The nanobody covered a mostly helical surface of glutamyl-tRNA amidotransferase from Burkholderia ubonensis, where nonpolar side chains lay among arginines and lysines, with loops at the edges. The structures and binding outcomes described here were all computed, and none came from an experiment.

Target sequence, possibly a single domain of the protein: MTTLIERIRQDALAARKARETEKGTFLITLLAEAAKVGKDDGNRESTDAEVTAVIKKFIKNTDETLRALGDKAPESRARLEAELAILQAYLPRQATEDEVRASVARYVAELLERNPKQMGVVMGKLNAEFDGNFDKGLASKLVKEALAG

Starting nanobody: QVQLQESGGGLVQPGGSLRLSCAASGRTSDSDEWGWFRQAPGKGREFVASIIYSVGLKDYTDSVKGRFTISRDNAKNTMYLQMNNLKPEDTATYYCARGELPPFDFRDPGEAHWGQGTQVTVSS

The predicted pose of the binder on its target:
């Protein structure tokens, strides 16, 4: 089973072999931060969860920089957008708010009665449908509202 | 001038193994890219393998993949190349090299620090 950090390593090598220097350099920078987490905590390999957290931090910082740039520096904007796309590809696609709303409505409509204990049943169905890739806080709020009525 | 000292070369029969060492004098970084090149008589210098220790990135030329393993002992400031199942076409002078900052482009090694070379001869 290939770990997330090993996938990133393989992608960095592929970029270098394809002479995609900017992508290769970016991925090595990402690897340095991702590997540091486990290295600083007992000189171990970083876990997929830890690497995911680093990727999300890079996404947040990139989004903030893009907002600060606005329409300025079109070359820098294009580079940051490409880097954002690379980062997002390592994360599972999150269900949209609209997708979660639709599924909540469908699963609640399938219930014979609205009972607060059925929160777990609906949340379990959402988890099975989206493979855990949804905003659980949003989903929980939507289910609670639907069960109340 | 950074000094790199290769060792571990020699004469070996086909199918044999050698372990090359590259010791650096002076300061190095875990983030440096280190590598091995080789040069056979009458040929240009060819990339063999590279490592960036801090990120666990290793690369190999296709002809040695699966037979050669690059590694680094950070405590000893030493890089190794374990060469197994050696073939006559592996005969060459082997050089270690260090780029000061990754990514180092081994295809254009103008800023690389080079060692003196160690001879590997594979002969039946």
């Amino acid at each position: 089973m290939t770990t997330l950090i090993e996938r990133i390593r393989q992608d960095a090598l592929a970029a270098r072999k394809a002479r995609e220097t900017e992508k290769g350099t970016f991925l090595i920078t990402l690897l340095a931060e991702a590997a540091k987490v486990g290295k600083d905590d007992g000189n171990r390999e970083s876990t997929d969860a830890e690497v995911t957290a680093v990727i999300k931090k890079f996404i947040k910082n990139t989004d903030e920089t893009l907002r600060a740039l606005g329409d300025k520096a079109p070359e820098s904007r294009a580079r940051l957008e490409a880097e954002l796309a690379i980062l997002q590809a390592y994360l599972p696609r999150q269900a949209t708010e609209d997708e979660v709303r639709a599924s909540v409505a469908r699963y609640v409509a399938e219930l014979l009665e609205r009972n607060p204990k059925q929160m777990g049943v609906v949340m379990g169905k959402l988890n099975a449908e989206f493979d855990g890739n949804f905003d659980k806080g949003l989903a929980s709020k939507l289910v609670k509202e639907a069960l109340a009525g | 001038q950074v000094q790199l000292q290769e060792s571990g070369g020699g004469l070996v029969q086909p199918g044999g193994s050698l372990r090359l060492s590259c010791a650096a004098s002076g300061r190095t970084s875990d983030s440096d890219e280190w590598g091995w090149f080789r040069q056979a008589p009458g040929k240009g210098r060819e990339f063999v393998a590279s490592i960036i220790y801090s990120v666990g990135l290793k690369d190999y030329t296709d002809s040695v993949k699966g037979r050669f393993t690059i590694s680094r002992d950070n405590a000893k400031n030493t890089m190794y190349l374990q060469m197994n199942n050696l073939k006559p076409e592996d005969t060459a002078t082997y050089y270690c090299a260090r780029g000061e900052l990754p990514p180092f482009d081994f295809r254009d090694p103008g800023e690389a620090h080079w060692g003196q070379g160690t001879q590997v001869t594979v002969s039946s």

Residues were numbered sequentially along each chain, not by an antibody scheme. In the starting model, CDR1 residues D30 and E33 formed salt bridges with target K39 and R16, respectively. CDR2 lay against target R9, L13, I28, L31 and A32, while CDR3 reached T25 and R16. Each design was made from, and compared with, the best sequence up to that point, termed the parent sequence.

Design 1, V55I/D105N, was predicted to improve binding. In CDR2, I55 kept the valine's backbone hydrogen bond to target R9 and its contact with L31 and A32. In CDR3, D105 had lacked a steady partner, whereas N105 lay against target R16 and hydrogen-bonded to it. Binder D108 also gained a salt bridge with target R19. This design could not separate the two swaps, and both entered the parent sequence.

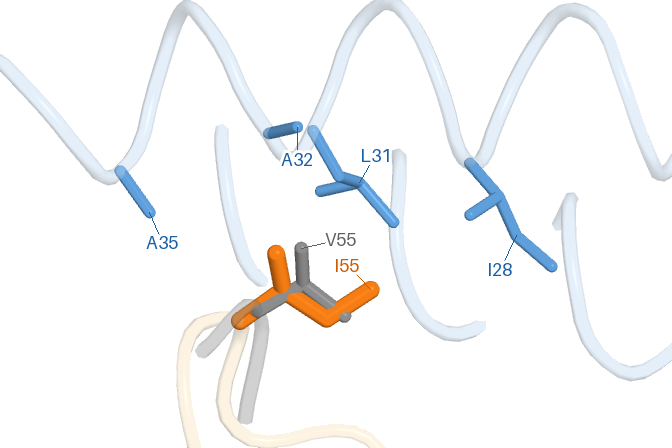
V55I near target I28, L31, A32 and A35, with the old side chain in gray, the new one in orange and target residues in blue. Dashes in these pictures mark polar contacts in a single prediction; the text follows the consensus of the predictions, so the two can differ.

Design 2 carried L57E in CDR2, which was predicted to impair binding severely. The leucine had rested against target R9, L13 and I28, and with glutamate no reliable complex was obtained. Despite the arginines nearby, a carboxylate was probably a poor fit for this largely nonpolar contact. The swap was discarded.

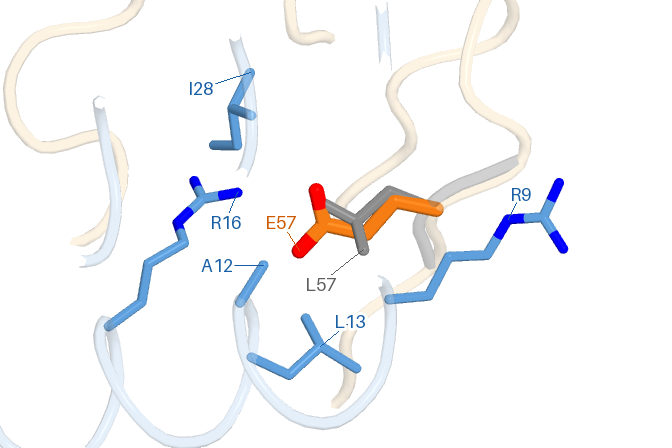
L57E laid onto the parent's pose, with target R9, A12, L13, R16 and I28.

For design 3, E33A/E111Y, the prediction was a sharp drop in binding. The model could not place the nanobody with confidence. E33 in CDR1 had formed a salt bridge with target R16, while E111 in CDR3 had made no stable contact. Loss of the salt bridge was the likelier cause, although the swaps were confounded here, and neither was kept.

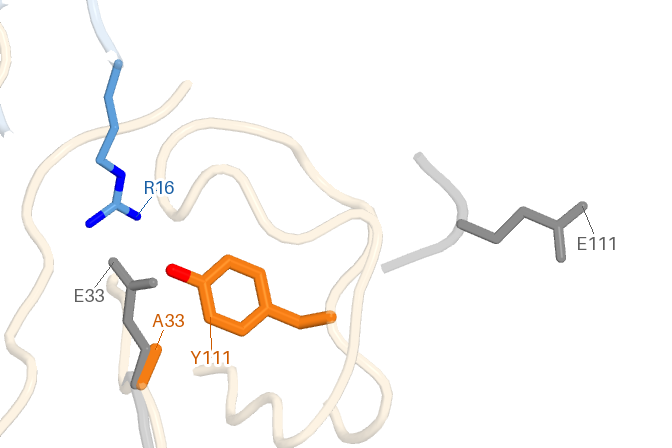
E33A/E111Y laid onto the parent's pose, with target R16.

D108K, in design 4, was predicted to diminish binding. This CDR3 aspartate had paired with target R19, and the lysine found no lasting partner. Binder N105 also lost its hold on target R16 and L57 left I28, although I55 gained contact with I28 and F104 with R16. A positive charge beside a basic surface may have unsettled the loop, so D108 stayed.

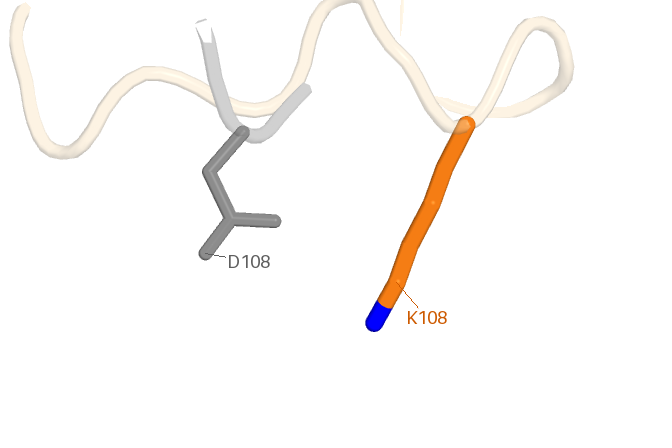
D108K, with the old binder laid onto the new pose and no target residue close enough to be drawn.

Design 5 combined L57I in CDR2 with F104Y in CDR3 and was predicted to impair binding greatly. L57 had contacted target R9, L13 and I28, whereas F104 had only grazed R16. Both swaps were chemically conservative, yet no dependable pose emerged. Branching nearer the backbone at 57 or the added hydroxyl at 104 could have been responsible, and both were set aside.

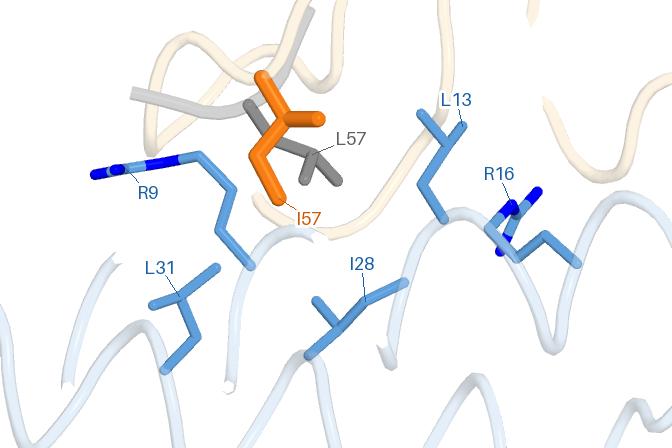
L57I with target R9, L13, R16, I28 and L31.

In design 6, the CDR2 swap G56R was predicted to boost binding. The glycine had made only marginal contact with target R9. The arginine reached a target loop, forming a salt bridge with E45 and a hydrogen bond to the backbone of N43, while also making a backbone hydrogen bond with R9. Elsewhere, binder F104 gained a backbone hydrogen bond to target R16, and D108 lost its bridge to R19. The new contacts apparently outweighed that loss and the nearby positive charge of R9. R56 joined the parent sequence.

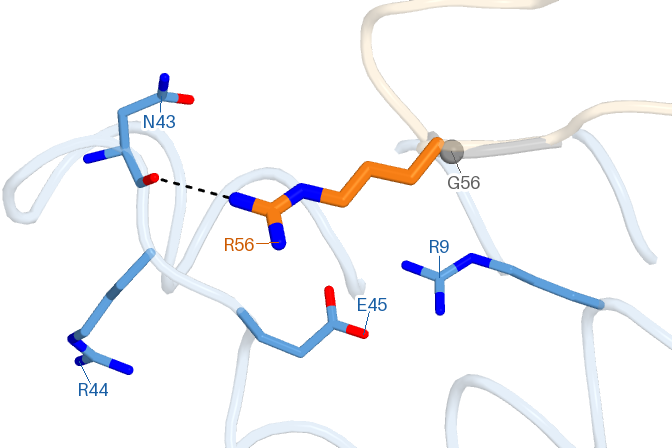
G56R with target R9, N43, R44 and E45.

Design 7 contained E33A alone, and it was predicted to diminish binding drastically. Alanine could not supply the salt bridge to target R16, and the complex again lacked a reliable pose. This isolated the CDR1 swap and suggested that it was sufficient to explain design 3. E33 was retained.

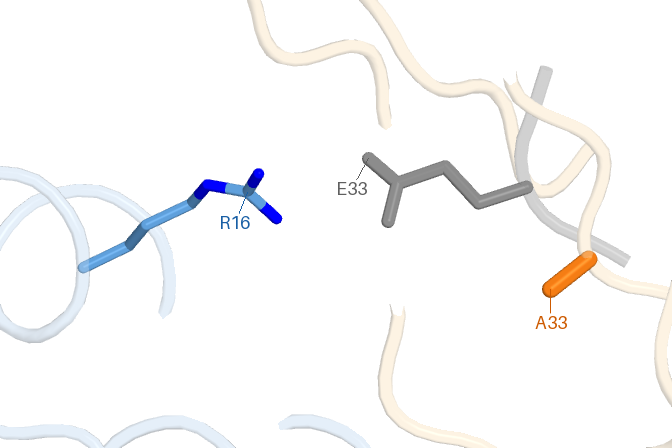
E33A with target R16.

The pair D59T/D108Y, in design 8, was predicted to impair binding heavily. D59 in CDR2 had lain against target L13, and D108 in CDR3 was by then only brushing R19. No trustworthy placement was found. Removing two acidic side chains facing a basic surface may have been costly, but their shares could not be resolved, and both aspartates stayed.

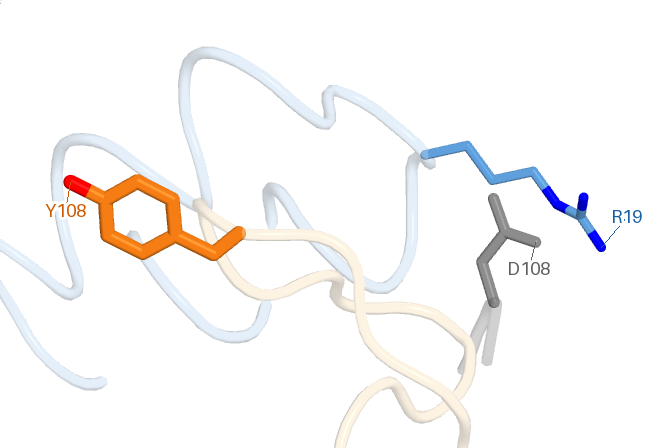
D108Y laid onto the parent's pose, with target R19.

With L57F, design 9 was predicted to diminish binding. The leucine had contacted target R9 and L13, whereas the phenylalanine lay against L13, R16 and K17. Hydrogen bonds from binder R56 to target N43 and from binder F104 to target R16 disappeared. The ring preserved nonpolar character but seemed to fit only by shifting along the helix, and the swap was not adopted.

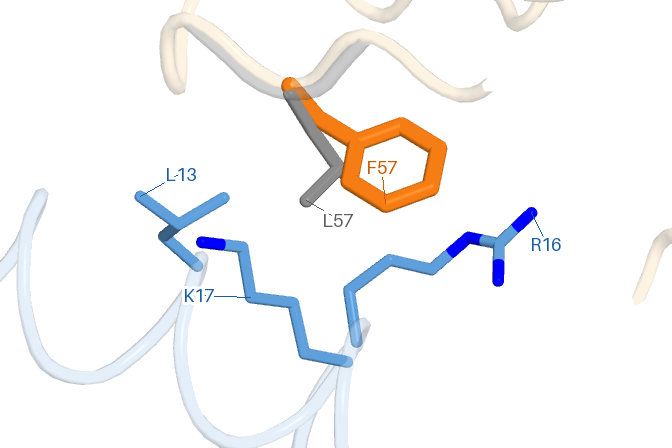
L57F, with the old binder laid onto the new pose, beside target L13, R16 and K17.

A large loss of binding was predicted for design 10, I55V/L57E. In the parent sequence, I55 had touched target I28, L31, A32 and A35, and L57 had touched R9 and L13. The variant could not be positioned reliably. L57E alone had produced the same result in design 2, so little could be learned about the valine. Neither swap was carried forward.

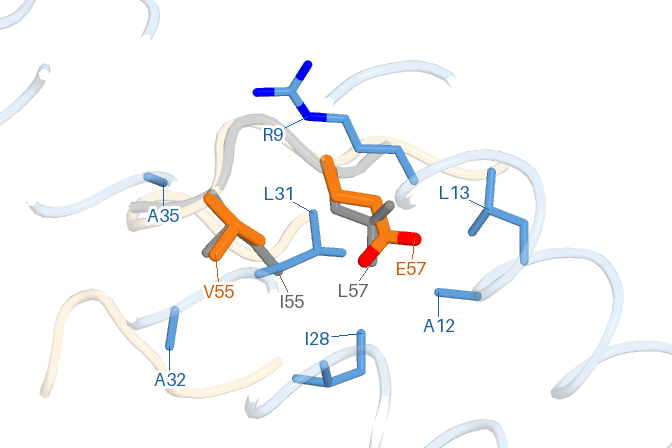
I55V/L57E laid onto the parent's pose, with target R9, A12, L13, I28, L31, A32 and A35.

Design 11, the single reversion I55V, was predicted to impair binding. Valine kept the backbone hydrogen bond to target R9 and the contacts with L31 and A32, but no longer reached I28 or A35. Binder D108 regained its salt bridge with target R19, which evidently did not compensate. Isoleucine's extra carbon appeared to cover the nonpolar patch more fully, and I55 remained.

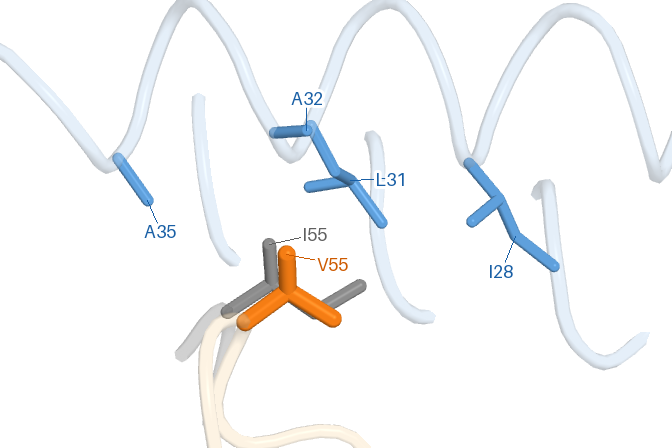
I55V with target I28, L31, A32 and A35.

Two CDR3 swaps, G99D/P103E, made up design 12 and were predicted to boost binding. Position 99 had no consistent target contact before or after. P103 had rested on target T25 and I28, whereas E103 made a backbone hydrogen bond with T25. Around target R16, binder S50 gained a hydrogen bond and D59 a salt bridge, while F104 and N105 lost their hydrogen bonds. F104 gained contact with target A12, and binder I52 left I28. Replacing proline and glycine may have reshaped the loop, and the added negative charge may have suited the basic surface. Neither swap could be credited alone, and both passed into the parent sequence.

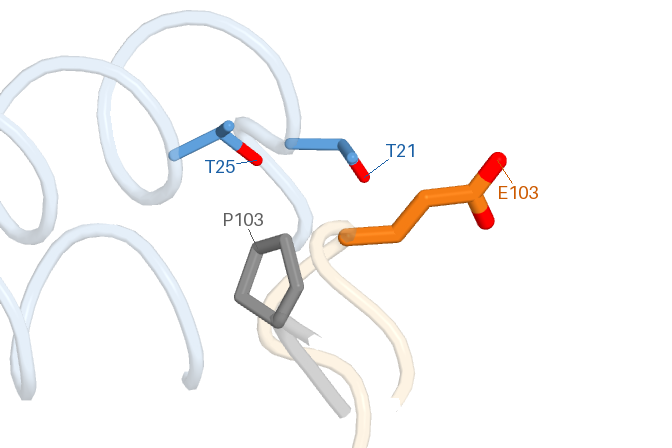
P103E, with the old binder laid onto the new pose, near target T21 and T25.

Design 13 introduced S50R/D59R in CDR2 and was predicted to diminish binding steeply. Both original residues had engaged target R16, and D59 had also touched L13. The model gave no credible pose. Bulky, positive side chains probably crowded and repelled the arginine they faced. The pair was rejected.

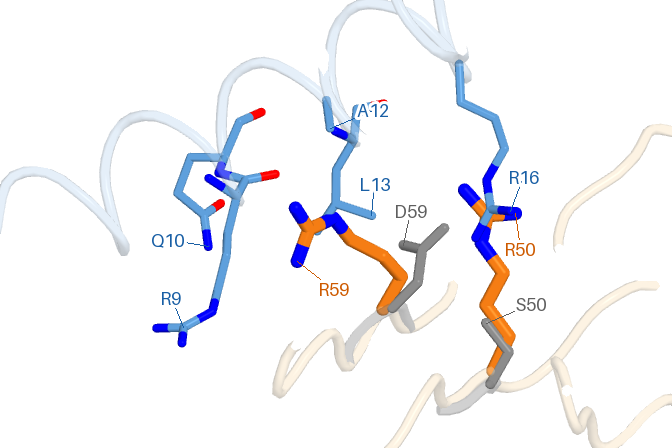
S50R/D59R laid onto the parent's pose, with target R9, Q10, A12, L13 and R16.

Y53F/F104D, in design 14, was predicted to impair binding substantially. In CDR2, Y53 had just reached target N43, and F53 had no steady contact. In CDR3, F104 had lain against target A12, R16, G24 and I28, but aspartate only skimmed R16. Binder S50 and D59 lost their bonds to R16, and R56 fitted less closely against target E45, although L57 regained I28. Loss of the nonpolar ring was the more plausible cause, though it was not isolated. Both swaps were dropped.

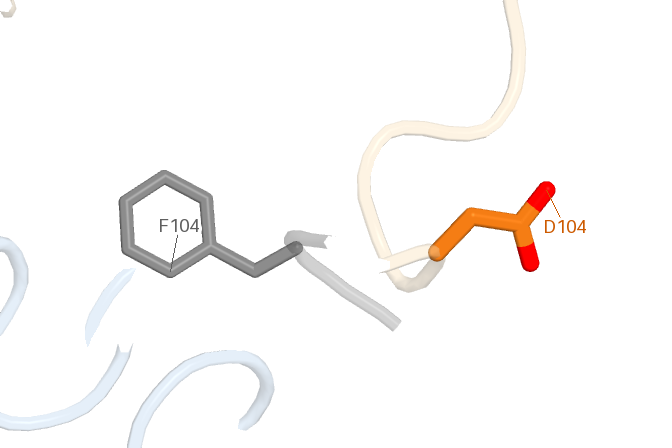
F104D, with the old binder laid onto the new pose and no target residue near enough to be drawn.

Design 15, F104I, was predicted to leave binding essentially unchanged. Isoleucine gave up the ring's contacts but made a backbone hydrogen bond with target R16. Binder I52 and L57 took up contact with target I28, and N105 bonded to the R16 backbone. In exchange, S50 lost its bond to R16, and R56 lost its bond to R9 and its snug fit against E45. These changes seemed to cancel out, and F104 was kept.

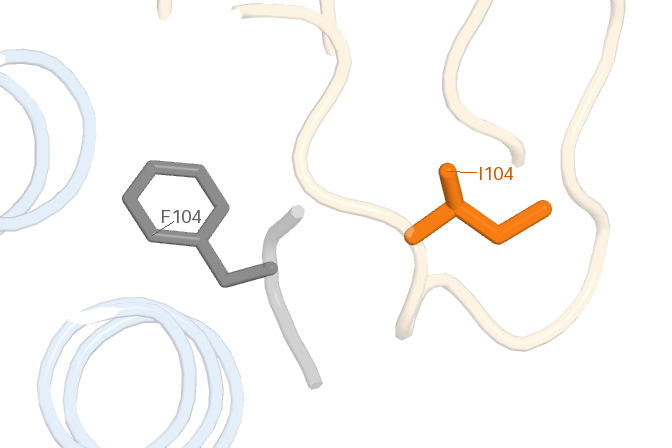
F104I, with the old binder laid onto the new pose and no target residue within drawing range.

The best sequence overall was design 12, which carried V55I/G56R/G99D/P103E/D105N. It was predicted to bind far better than the starting nanobody, with a confidently modelled interface.

Final nanobody: QVQLQESGGGLVQPGGSLRLSCAASGRTSDSDEWGWFRQAPGKGREFVASIIYSIRLKDYTDSVKGRFTISRDNAKNTMYLQMNNLKPEDTATYYCARDELPEFNFRDPGEAHWGQGTQVTVSS

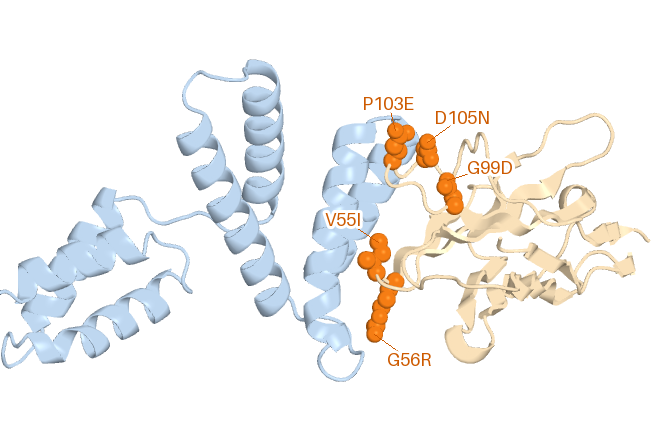
The final complex, with the target in pale blue, the binder in pale orange and side chains that differ from the start as orange spheres.

Overall, the predictions favored acidic and small polar partners around target R16, chiefly binder E33, supported by D59 and S50. They favored isoleucine over valine at binder position 55, against target L31, A32 and A35, and leucine at 57, against R9 and L13. Position 104 accepted a large nonpolar residue, either phenylalanine or isoleucine. Arginine suited position 56, where it could reach target E45 and N43, while D99 and E103 were supported only as a pair. At the edges of the final model, binder D30, D62 and D108 paired with target K39, K17 and R19, respectively. The predictions argued against removing E33, putting a charge or a ring at 57, pairing F53 with D104, and adding positive charge opposite target R16 or R19.